# Editing a minibinder against 30S ribosomal protein S1

Target sequence: MRVTGFDGADVLVRLLDGEGDAETGRIPRHEASMRRTEHPSELFEVGQELDAEEIGRWRGGRLHLSARACESPALRSFLLGFVPGQVVAGTVAAVQNFGVFVHVDGEPDGRCTGFIRVPDLTWGHIGHPSEVVEAGRPITAEVIVVDTRSGQVTLFLKRAPKARC

Starting binder, 63 residues: SIMEPAYNLMRDIFGDDIDDFLDGLASEEEFERLIEKFMRAFGVDRETAEEAFRELREYFKNQ

The site on S1 includes an aromatic patch, formed by F98, F101 and F115, and a polar region where R29, H30, R36 and R68 lie alongside the acidic E31 and D147. The binder's first helix spans both. Its second helix faces the polar region, while its third and fourth gather mostly around target F98.

All structures and binding outcomes here are computed predictions, and none is a measurement. Each round edits the working design, meaning the best one so far.

## Round 1: A6→R/N8→L

What would you expect if A6→R/N8→L were applied to the starting binder?

Expect weaker binding. In helix 1, N8 hydrogen-bonds to target R68 and the backbone of M34, whereas leucine only rests against M34. Arginine at position 6 trades alanine's contact with target F101 for one with F98 and a hydrogen bond to Q96. Losing asparagine's bonds is a plausible cost, but either edit could be responsible. Neither is kept.

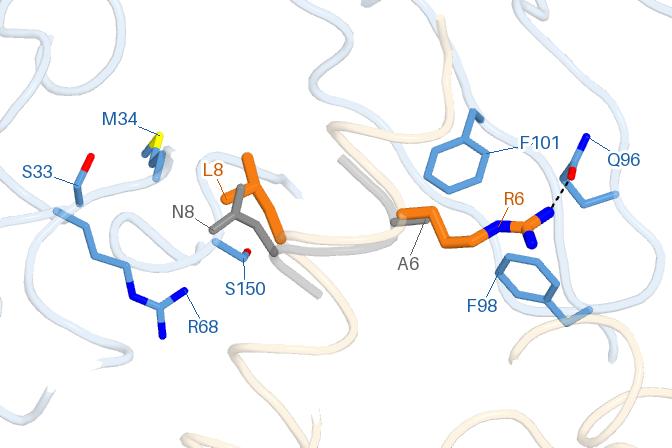
N8→L and A6→R near target M34, R68, Q96 and F101, with old side chains gray, new ones orange and target residues blue. Only one of the repeated predictions is pictured each time, with dashes for its possible hydrogen bonds; the text counts only contacts that most of the models share.

## Round 2: R11→K/D16→N

Does the R11→K/D16→N variant outperform the working design?

No, they are predicted to bind alike, so the starting sequence stays. R11 in helix 1 hydrogen-bonds to the target backbone at R29, H30, S33 and M34, and lysine retains only the S33 bond. In helix 2, asparagine still bonds to target H30 and removes a negative charge near target D10. Either both edits are tolerated or their effects cancel.

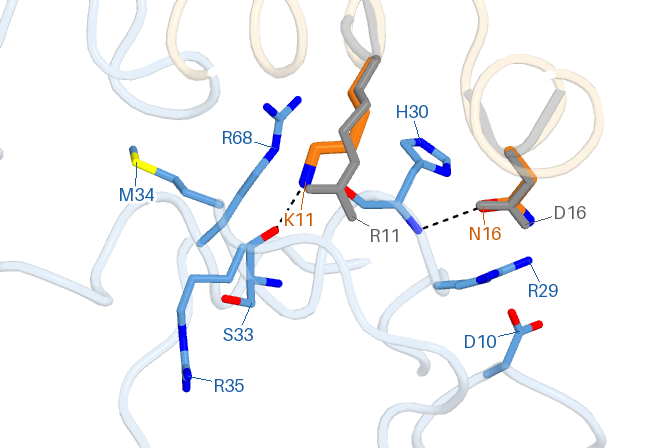
R11→K and D16→N with target D10, H30, S33 and R68.

## Round 3: L9→I/L22→K

For binding to S1, is L9→I/L22→K an upgrade or a downgrade?

Neither: the prediction is a sideways move, and the pair is set aside. Isoleucine in helix 1 meets target F101, F115 and Q152, just as leucine does. In helix 2, L22 lies against target R36, but lysine finds no lasting partner, perhaps because the two positive charges repel.

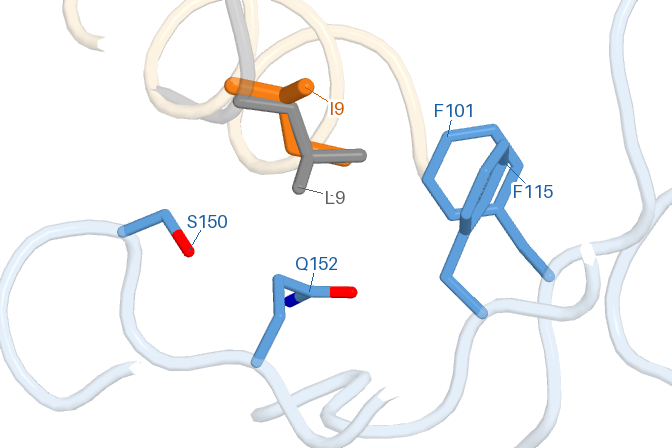
L9→I among target F101, F115 and Q152.

## Round 4: A6→V/V44→W

How does A6→V/V44→W look for binding?

Poor; modelled binding deteriorates. Valine at position 6 keeps target F101 and also reaches F98. In the loop after helix 3, tryptophan retains V44's contact with target V118 but exchanges F98 for G127. Extra bulk may fit badly at either position, and both edits are dropped.

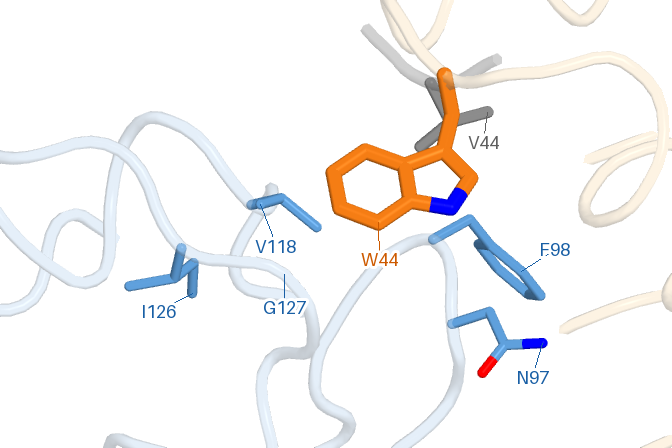
V44→W beside target F98, V118 and G127.

## Round 5: D19→L

What would you expect D19→L to do to binding strength, if anything?

Weaken it greatly, according to the prediction. D19 in helix 2 forms a salt bridge with target R36 and leans on R29. Leucine still touches R29 but has no charge to pair with R36, and binder R11 also loses its bond to the R29 backbone. The salt bridge appears important, and aspartate stays.

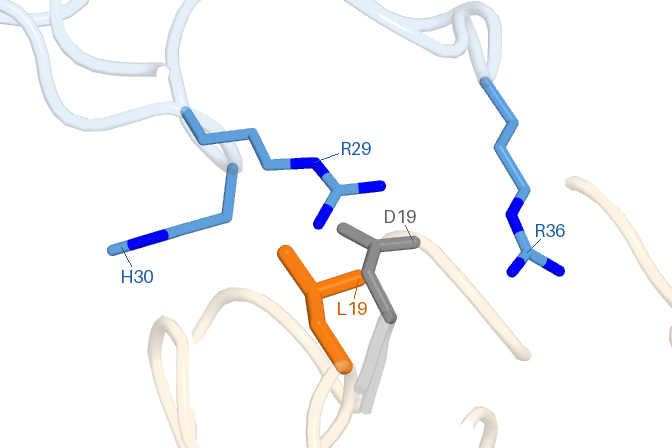
D19→L with target R29, H30 and R36.

## Round 6: D16→G/D23→E

What would you expect from applying D16→G/D23→E to helix 2?

Expect weaker binding, likely. Glycine keeps a backbone hydrogen bond to target H30 but gives up the bonds and packing of the D16 side chain, and its flexibility may loosen the helix. Glutamate preserves D23's salt bridges with target R29 and R36. The visible loss is at position 16, though that does not clear the other edit. Neither goes forward.

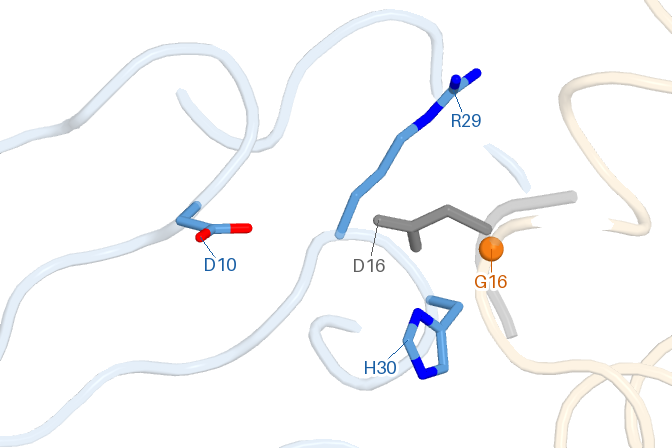
D16→G near target D10, R29 and H30.

## Round 7: L9→I

Does L9→I alone outperform the working design?

Yes, it is predicted to bind better, and it joins the working design. Position 9 touches target F101, F115 and Q152 both before and after, so the contacts do not explain the gain. Isoleucine branches closer to the backbone and may fit the rings more snugly. The result also suggests that L22→K cancels this benefit in round 3.

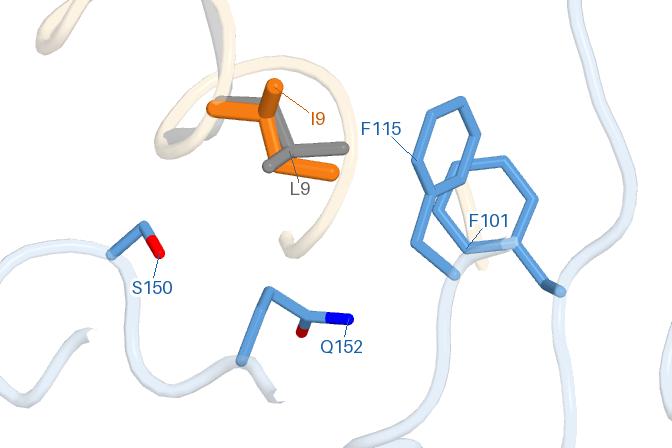
L9→I against target F101, F115 and Q152.

## Round 8: D23→E

Is D23→E by itself an upgrade or a downgrade?

A predicted downgrade, so D23 remains. Both acids bridge from helix 2 to target R29 and R36, leaving no lost contact to blame. Glutamate's extra methylene may make the same pairing harder to hold in place. The decline in round 6 therefore cannot be assigned to glycine alone.

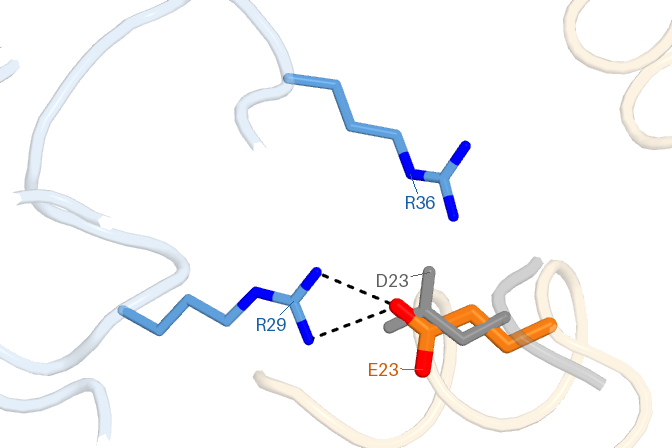
D23→E facing target R29 and R36.

## Round 9: D12→E

How does D12→E look for binding?

Poor; computed binding falls, and the edit is discarded. D12 in helix 1 pairs with target R68 but sits near the acids E31 and D147. Glutamate keeps that bridge and adds one to target R149, yet now presses against D147. Crowding like charges together may cost more than the new bridge returns.

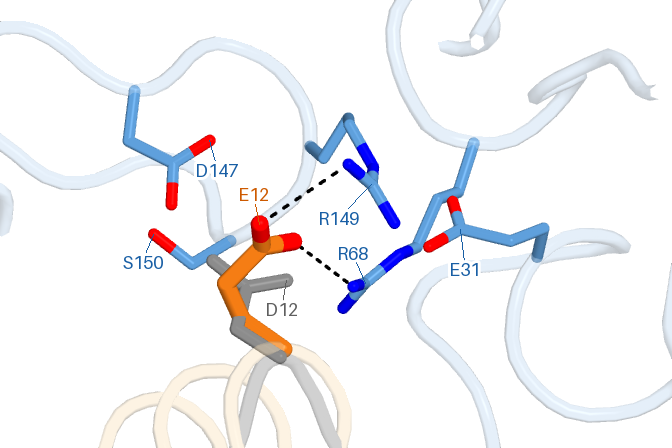
D12→E among target E31, R68, D147 and R149.

## Round 10: D12→N/D19→S

What is D12→N/D19→S likely to do to binding strength?

It is predicted to weaken it sharply, and neither edit is retained. Asparagine removes the repulsion at position 12 and hydrogen-bonds to target R68 and D147. Serine at 19 only grazes target R29 and R36, with the salt bridge gone. Round 5 makes that loss the likelier cause, although asparagine's own effect is unknown.

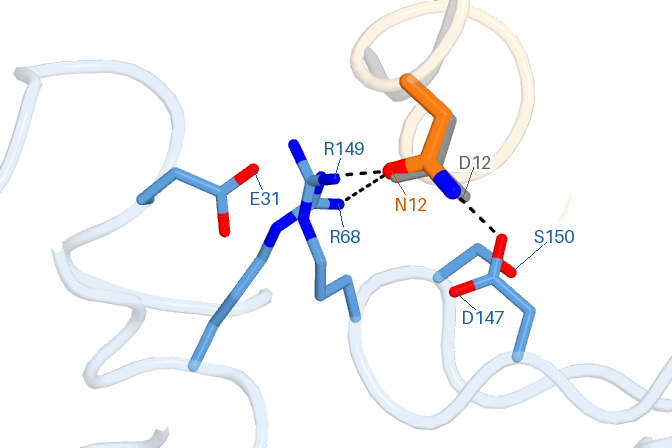
D12→N with target E31, R68 and D147.

## Round 11: D12→T/T48→V

What would you expect if the binder carried D12→T/T48→V?

Expect stronger binding, probably. Both edits enter the working design alongside I9. Threonine at 12 replaces the salt bridge with hydrogen bonds to target R68 and D147, and a neutral hydroxyl plausibly suits this spot between opposite charges. In helix 4, valine lies against target N97 and F98 as T48 does. This round cannot divide the credit.

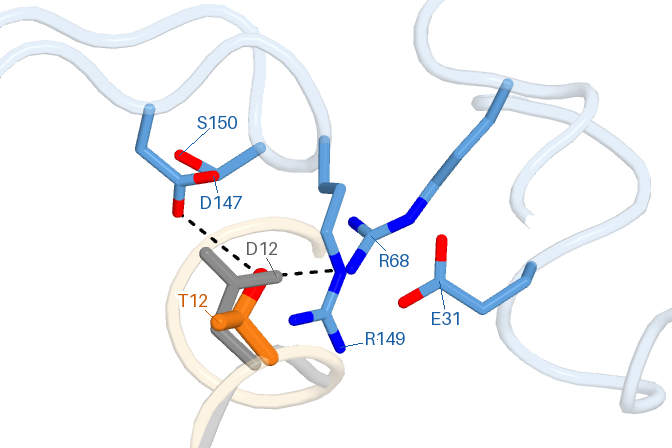
D12→T with target E31, R68 and D147.

## Round 12: R11→L/A41→V

Does R11→L/A41→V outperform the new working design?

No, their modelled binding is similar, and the edits are left out. Leucine gives up R11's hydrogen bonds to the target backbone but packs against H30 and R68, which may compensate. Position 41 in helix 3 bonds to target R117 through its own backbone, something valine does as well as alanine.

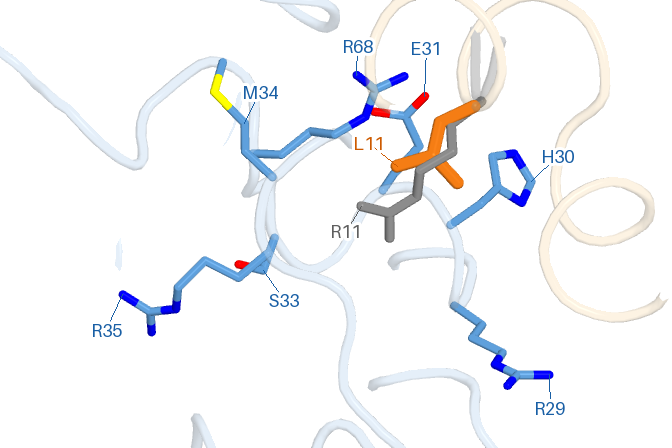
R11→L near target R29, H30, S33 and R68.

## Round 13: M10→F/R11→L

Is M10→F/R11→L an upgrade or a downgrade?

Neither; predicted binding is about level, so the working design stands. M10 in helix 1 has no consistent target partner, while phenylalanine reaches target F98. Leucine again meets target H30 and R68, and binder T12 loses its bond to target D147. In this combination, an added aromatic contact brings no clear benefit.

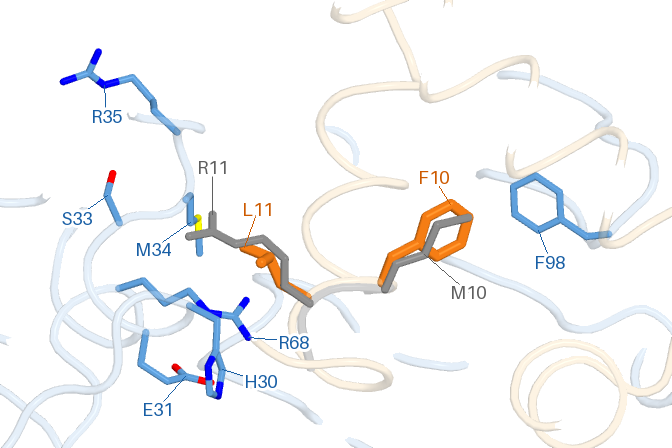
R11→L and M10→F with target H30, R68 and F98.

## Round 14: F60→R

How does F60→R look for binding?

Poor; binding is predicted to decline, and phenylalanine stays. F60 in helix 4 rests against target R36, and aromatic rings generally pair well with arginine's flat, charged end. The new arginine still touches R36 but brings a like charge, which probably disturbs the area. Binder Y7 also loses its contact with R36, and N8 loses hydrogen bonds to target M34 and R68.

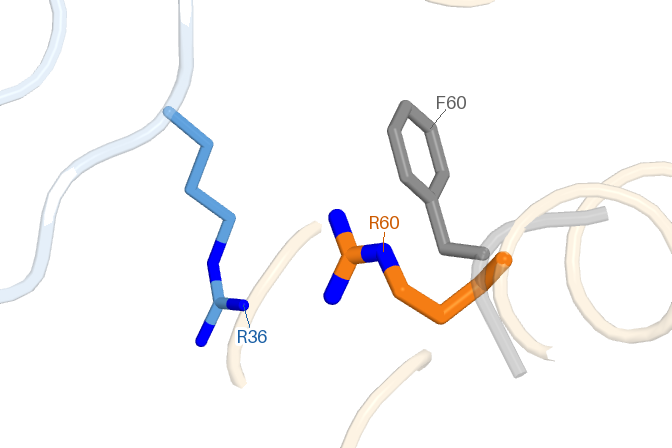
F60→R beside target R36.

## Round 15: A41→V/V48→T

What would you expect A41→V/V48→T to do to binding, if anything?

Probably nothing: the prediction is about the same, and A41 and V48 remain. Valine at 41 preserves the backbone bond to target R117, and the restored threonine at 48 keeps target N97 and F98. Unless A41→V masks a loss, this points to D12→T as the main source of the gain in round 11.

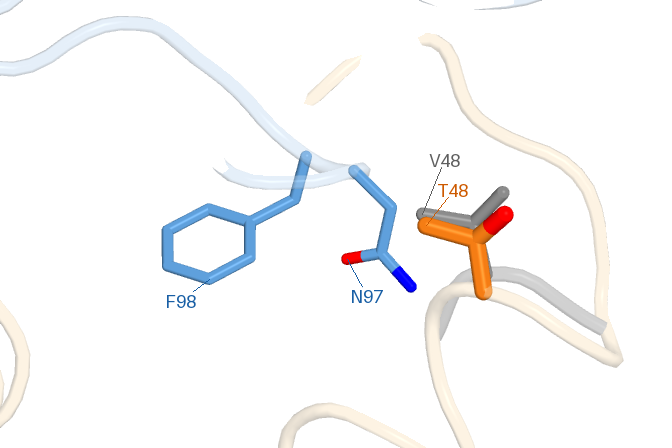
V48→T against target N97 and F98.

## Round 16: R11→S/F42→M

What would you expect with R11→S/F42→M in place?

Expect weaker binding, so neither is adopted. Serine exchanges R11's bonds to the target backbone for one to R68, and lacks the H30 packing that arginine, lysine and leucine share. In helix 3, methionine keeps F42's contact with target F115 but loses F98, as does binder V44. Thinner packing in either region could explain the decline.

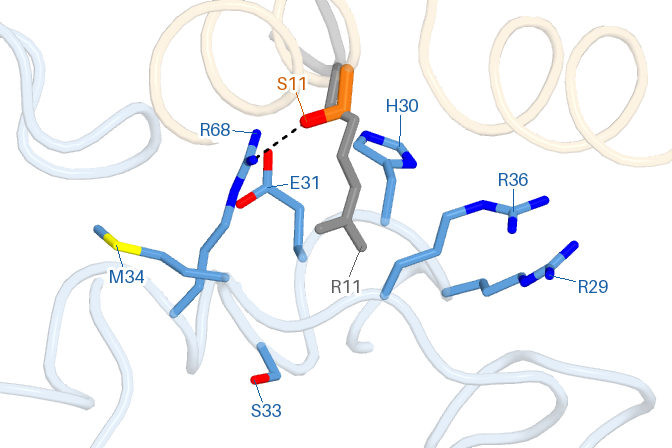
R11→S near target H30, S33 and R68.

## Round 17: Y7→Q/E55→I

Does Y7→Q/E55→I outperform the working design?

No, it is predicted to underperform by a wide margin and is dropped. Y7 in helix 1 lies against target R36, whereas glutamine holds no stable contact, and nearby binder N8 and R11 lose hydrogen bonds. E55 in helix 4 only brushes target Q96, and isoleucine finds no regular partner. Losing the tyrosine ring seems the likelier cause, though the edits are not separated.

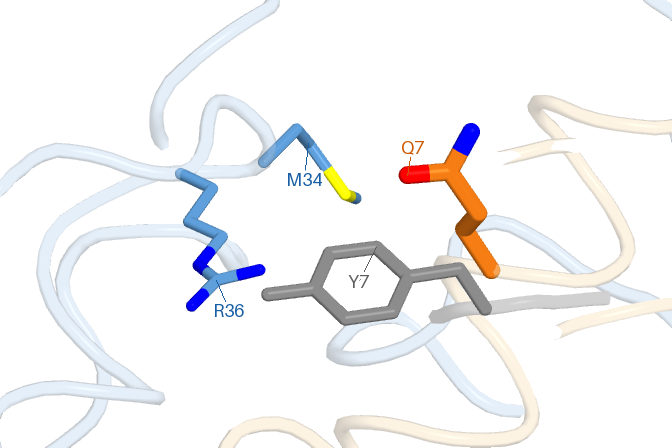
Y7→Q with target M34 and R36.

## The design with L9→I/D12→T/T48→V

The best design overall carries L9→I/D12→T/T48→V. It is predicted to bind better than the starting binder, and its interface is modelled with confidence.

Final sequence: SIMEPAYNIMRTIFGDDIDDFLDGLASEEEFERLIEKFMRAFGVDREVAEEAFRELREYFKNQ

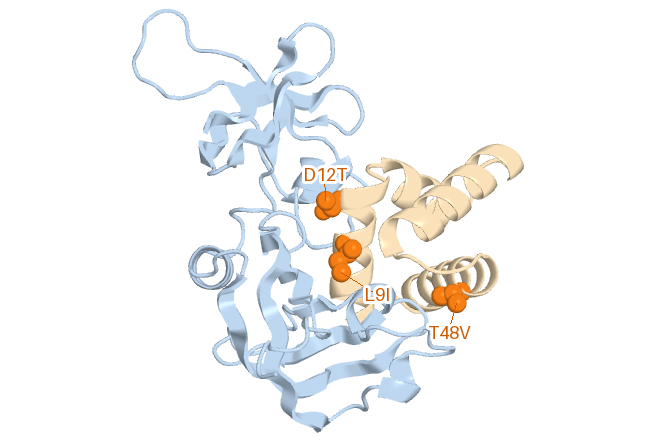
The whole final complex, with the target pale blue, the binder pale orange and the side chains of I9, T12 and V48 as orange spheres.

## What does this target want from a binder?

Over the target's F98, F101 and F115, the predictions favor closely fitting nonpolar side chains. Binder I2, P5, A6, I9, F38, F42, V44 and A52 provide them, with isoleucine preferred to leucine at 9. Position 48 seems to accept valine or threonine, and the variants with more bulk at 6, 10 or 44 offer no advantage.

Around target R29 and R36, they favor aspartates at binder positions 19 and 23, with Y7, L22 and F60 packed against R36. They argue against removing the charge at 19, lengthening the acid at 23 or placing a positive charge at 60, and probably against lysine at 22 or losing the ring at 7.

Between target R68 and D147, the predictions lean toward a small, neutral hydrogen-bonding residue, threonine, at binder position 12, and away from a longer acid. Binder N8 and D16 supply further hydrogen bonds that look worth preserving, while position 11 appears tolerant of side chains large enough to rest on target H30.